The target was a bacterial 1,4-alpha-glucan branching enzyme.

Target sequence: MSDSKKTTDHKEIKKWAEEHGGVPSVIKGTEDDGGGEGVLRIHFPKKSDDNSSFEEISWDEFFKEFENSKLALLHDPDGVFNKLVSRD

Starting minibinder: ETLMEKIKRLLREARGSAAEFVRRFRNTILSYIEREYGRPSPNVVQFVYTITNQLLNKLERAEKRLGPEKFREKRAKYALIIAEVALEQHLSQ

Every structure and outcome described here reflects a computed view of the interface, not a laboratory measurement.

The first variant combined N57T and V85I. Binder N57, on helix 3, grazed target S69, while V85, on helix 4, rested against target I27 and F54. The pair was a predicted loss for binding, and the starting design remained the current lead. No reliable complex emerged, so contacts could not explain the loss or assign it to either mutation.

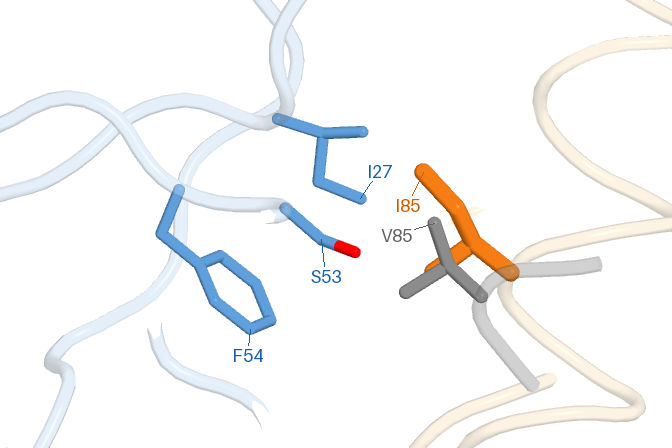
V85I near target I27, S53 and F54, with the old side chain gray, the new one orange and target residues blue. Only one of the repeated predictions is pictured each time, with dashes for its possible hydrogen bonds; the discussion ignores those that don't recur across predictions.

K77R and I81T changed two helix 4 residues facing target G29, which K77 brushed and I81 pressed against. In the model, they seemed to leave complex formation about the same, and neither was kept. R77 hydrogen-bonded to the backbone of target G29 and E31, while T81 preserved the G29 contact. Added hydrogen bonds did not guarantee an advantage.

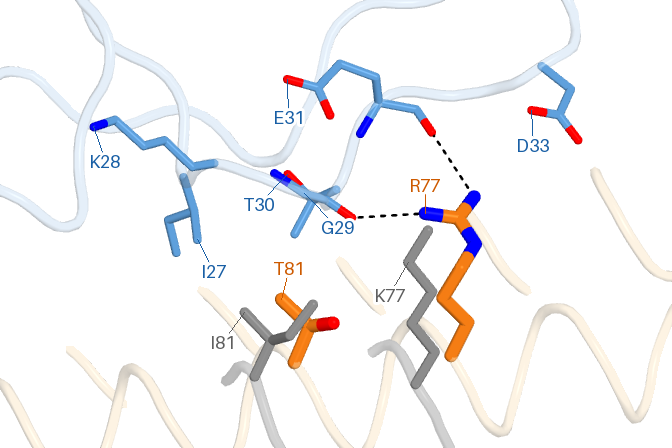
I81T and K77R beside target K28, G29, T30 and E31.

I82L altered a helix 4 residue that only just reached target V39. The predicted effect on binding was a large improvement, and this variant became the current lead. L82 nestled against target I27 and V39, while binder Q46, F47 and N57 gained contacts with target N82, F54 and S69, respectively. Leucine branches farther from the backbone than isoleucine, a shape that probably fitted this hydrophobic patch better.

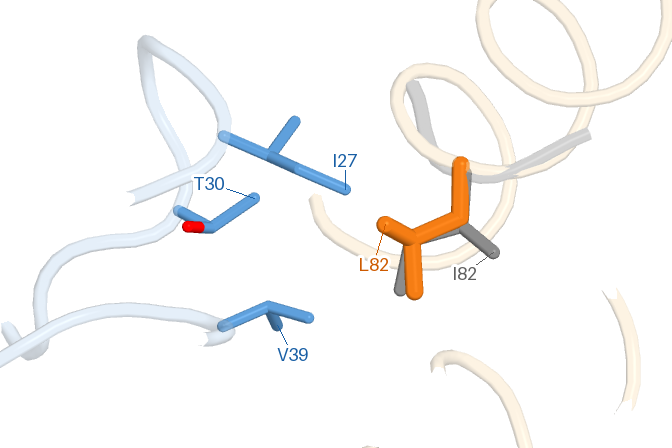
I82L with target I27, T30 and V39.

V85Y replaced a valine lying against target I27 and S53. Relative to the current lead, it made the computed interaction much weaker and was dropped. Y85 touched target I27 and F54 and hydrogen-bonded to R41, but binder F47 and Q89 both lost contact with target F54, and Q89 lost its bond to target D50. The bulky ring may have displaced its neighbors.

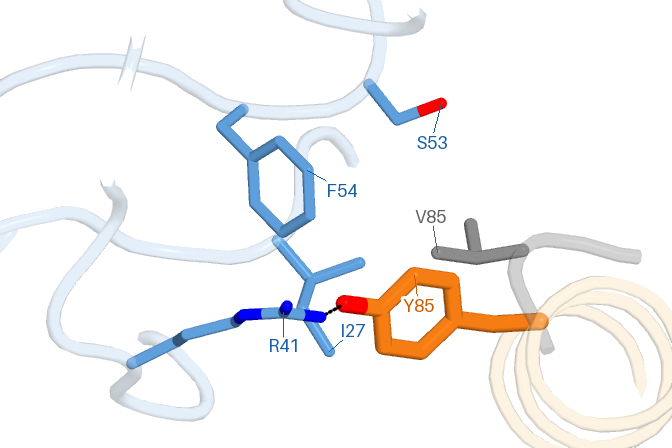
V85Y among target I27, R41, S53 and F54.

Q54M changed a helix 3 glutamine that sat among target V39, L40 and L71 and hydrogen-bonded to the L40 backbone. With it introduced, predicted affinity fell sharply, so glutamine stayed. The model could not place the binder reliably. Methionine is similar in length but lacks the amide, suggesting that the backbone bond mattered.

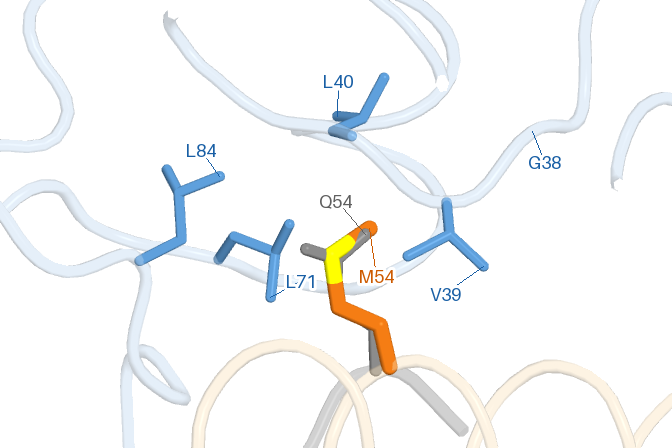
Q54M near target V39, L40 and L71.

Q54I put a branched hydrophobic residue in place of the same glutamine, beside target V39, L40 and L71. Modelled binding deteriorated greatly, and the current lead stood. Again there was no dependable pose. Isoleucine's side chain likewise offered no hydrogen bond to the target backbone, a plausible common cause.

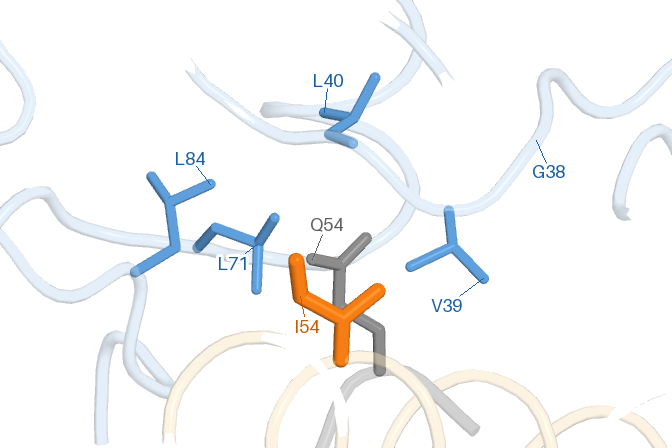
Q54I near target V39, L40 and L71.

K58Y replaced a helix 3 lysine that bonded to the backbone of target E37 and G38, leaned on V39 and formed a salt bridge with E65. It was a large predicted loss for binding and was discarded. The complex was too uncertain to inspect, but a neutral ring probably could not substitute for a flexible, positive side chain in these acidic surroundings.

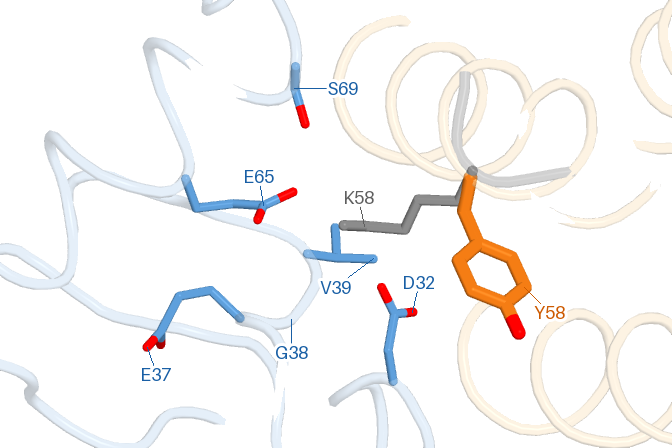
K58Y laid onto the earlier design's pose, with target E37, G38, V39 and E65.

The next variant paired Y49D with V85Y. Binder Y49, on helix 3, skimmed target K83, and V85 contacted target I27 and S53. The pair was predicted to disfavor complex formation strongly and was not kept. D49 found no lasting partner, despite the nearby lysine. Y85 met target I27, R41 and F54, while binder F47 again lost target F54. Since V85Y alone had fared similarly, the contribution of Y49D remained unclear.

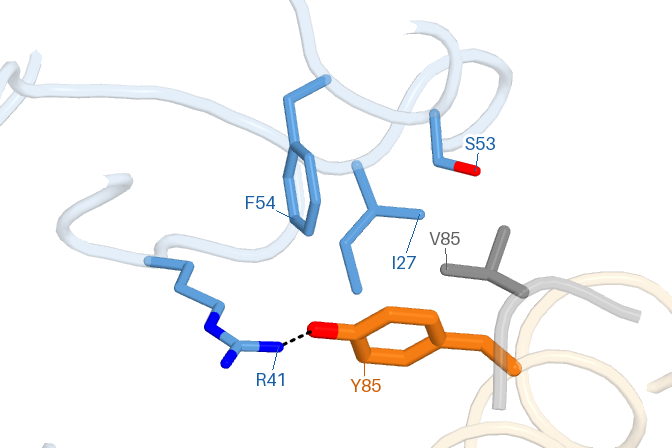
V85Y beside target I27, R41, S53 and F54.

I81Y enlarged the helix 4 residue resting on target G29. Judged against the current lead, its predicted effect on binding was a large reduction, and isoleucine was retained. No trustworthy pose resulted. The smaller threonine had been tolerated alongside K77R, so the target loop may simply have left too little room for a ring.

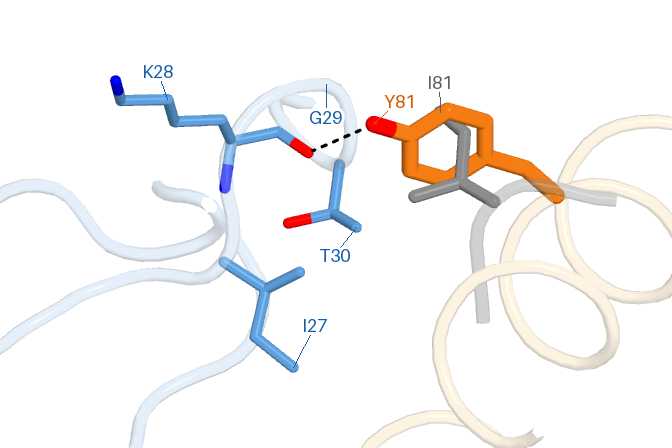
I81Y next to target I27, K28, G29 and T30.

Q46G and N53T both lay on helix 3. Q46 touched target F81 and K83 and bonded to the N82 backbone, whereas N53 had no consistent partner. Together they made the modelled interaction stronger, and both entered the current lead. G46 kept only faint contacts, but T53 reached target V85, and binder P42 and F47 picked up target F81 and I27, respectively. The new nonpolar contacts may have outweighed the lost bond, although neither mutation was tested alone.

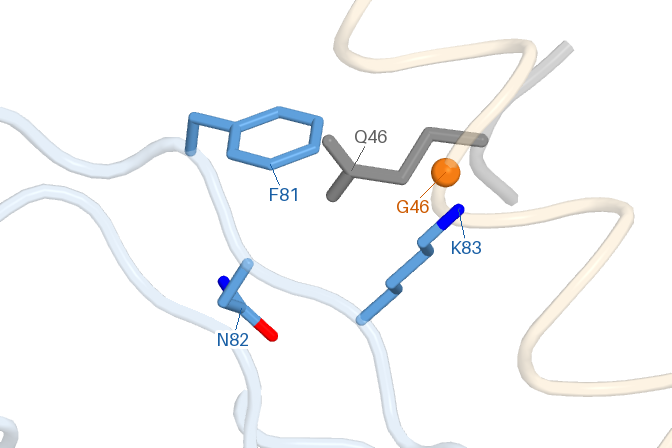
Q46G with target F81, N82 and K83.

I51Q and L82R changed two hydrophobic residues: I51, on helix 3, touched target V39, and L82 touched target I27 and V39. With both introduced, expected affinity fell steeply, and they were dropped. The binder had no well-defined placement. Burying polar or charged groups against this patch was probably costly, though the two effects could not be separated.

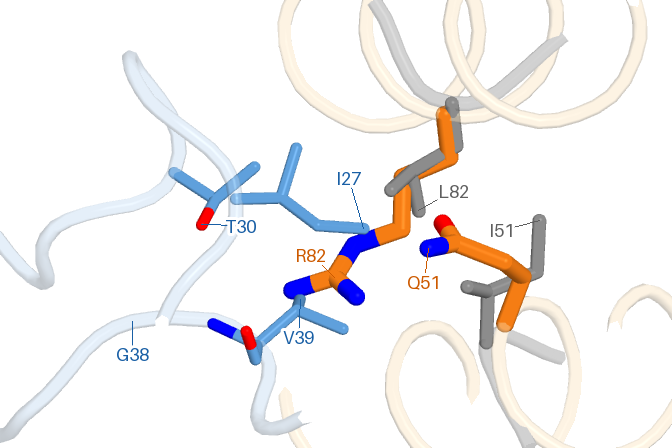
L82R and I51Q laid onto the earlier design's pose, near target I27 and V39.

L82I restored the original residue where leucine contacted target I27 and V39. Predicted binding deteriorated, so leucine stayed. I82 only grazed target T30 and V39, and binder F47 lost target I27, although binder I51 gained it. This reversal supported the inference that shape mattered here, even between side chains of equal size.

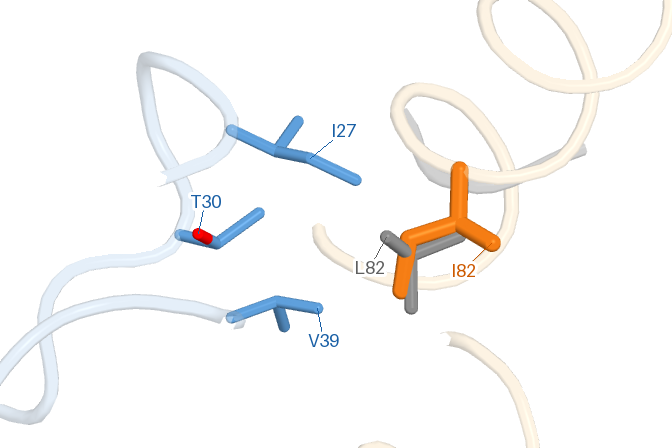
L82I with target I27, T30 and V39.

P42V and Q54L altered the helix 3 proline touching target F81 and the glutamine bonded to the target L40 backbone. The combination was a large computed loss for binding and was rejected. V42 kept the F81 contact, and L54 fitted against target V39, L40, L71 and L84, but the backbone bond vanished. Although P42V could have contributed, every replacement of Q54 suggested that hydrophobic contact could not make up for the amide.

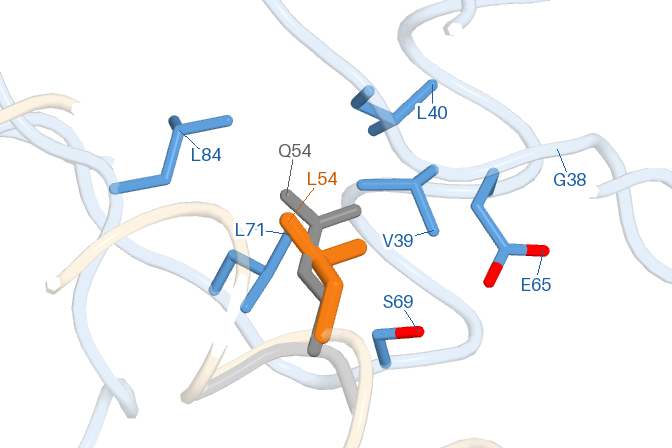
Q54L among target V39, L40, L71 and L84.

G46N and T50D came next, on helix 3. G46 lightly touched target F81, N82 and K83, while T50 lay against target L84 and bonded to its backbone. The mutations seemed to leave modelled complex formation largely unaffected and were not carried forward. D50 kept both L84 interactions and added a salt bridge to target R41, while N46 made only faint contacts. Packing lost at binder P42, F47 and T53 may have offset the bridge.

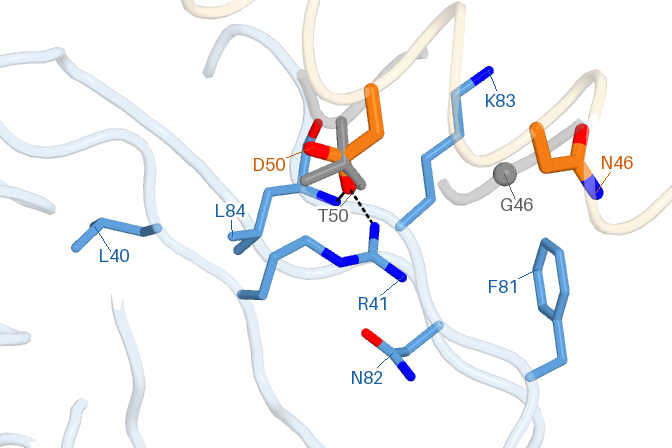
T50D and G46N near target R41, F81, K83 and L84.

N57I was paired with Q89E. Binder N57 bonded to the target S69 backbone, and Q89, on helix 4, hydrogen-bonded to target R41 and D50 and touched F54. The predicted effect on binding was an improvement, and both joined the current lead. I57 settled against target S69, and E89 formed a salt bridge with target R41. The charge pairing may have helped, as may isoleucine's greater preference for helices, but neither was isolated.

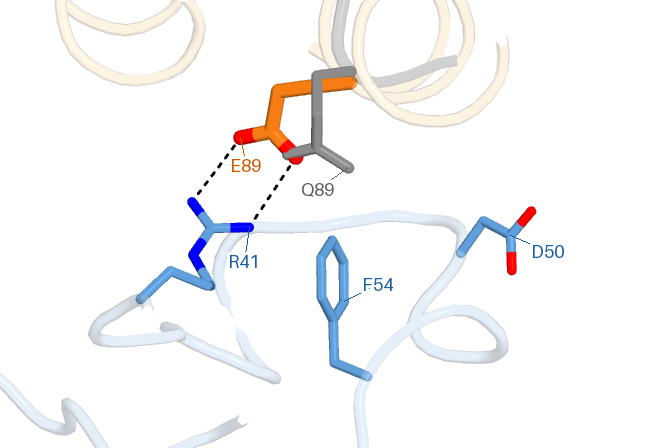
Q89E beside target R41, D50 and F54.

G46A and Y78L changed the glycine skimming target F81, N82 and K83 and a helix 4 tyrosine that contacted target T30 and bonded to its backbone. They made the computed interaction stronger, and both were kept. A46 rested against target F81 and K83, while L78 retained T30 without the hydrogen bond. Alanine plausibly filled a small gap and steadied its helix, although the gain belonged to the pair.

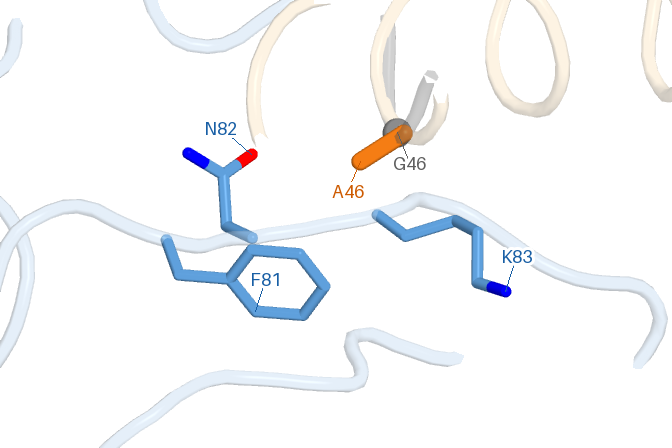
G46A with target F81, N82 and K83.

E88D shortened a helix 4 glutamate that touched target D50, another negative residue. With it introduced, predicted affinity held roughly steady, and the current lead was unchanged. D88 merely brushed target S53. Relief of charge repulsion may have balanced the lost packing.

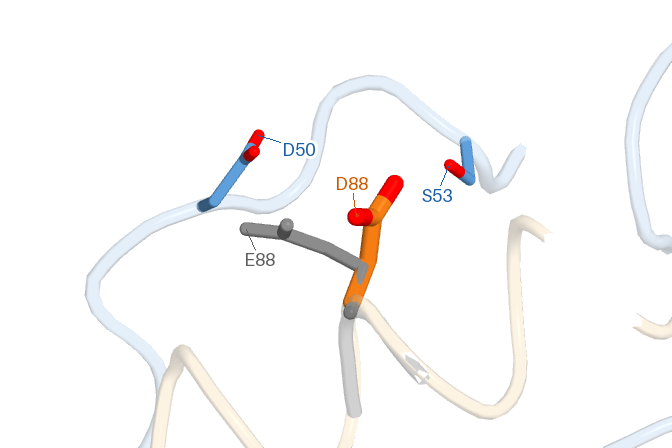
E88D near target D50 and S53.

The best design overall carried Q46A, N53T, N57I, Y78L, I82L and Q89E. It was predicted to bind far better than the start, with a confidently modelled interface.

Final sequence: ETLMEKIKRLLREARGSAAEFVRRFRNTILSYIEREYGRPSPNVVAFVYTITTQLLIKLERAEKRLGPEKFREKRAKLALILAEVALEEHLSQ

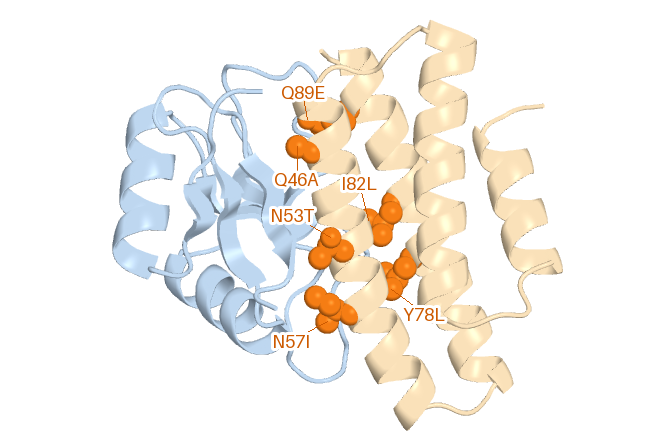
The whole final complex, with the target pale blue, the binder pale orange and side chains that differ from the start as orange spheres.

The predictions favored a binder whose helices 3 and 4 covered target I27, V39 and F54 with well-fitted hydrophobic residues: F47, I51, a compact V85 and, most clearly, leucine at 82. Beside these, they favored glutamine at 54 to bond with the target L40 backbone and lysine at 58 to meet target E37 and E65. Binder position 50 bonded to the target L84 backbone as either threonine or aspartate. Support for A46, T53, I57, L78 and E89, the last opposite target R41, came only from paired mutations.

The predictions disfavored tyrosine at binder positions 58, 81 and 85, hydrophobic replacements for Q54, isoleucine at 82, and polar or charged residues introduced together at 51 and 82. An added hydrogen bond or salt bridge was no assurance of better predicted binding, particularly when neighboring contacts were lost.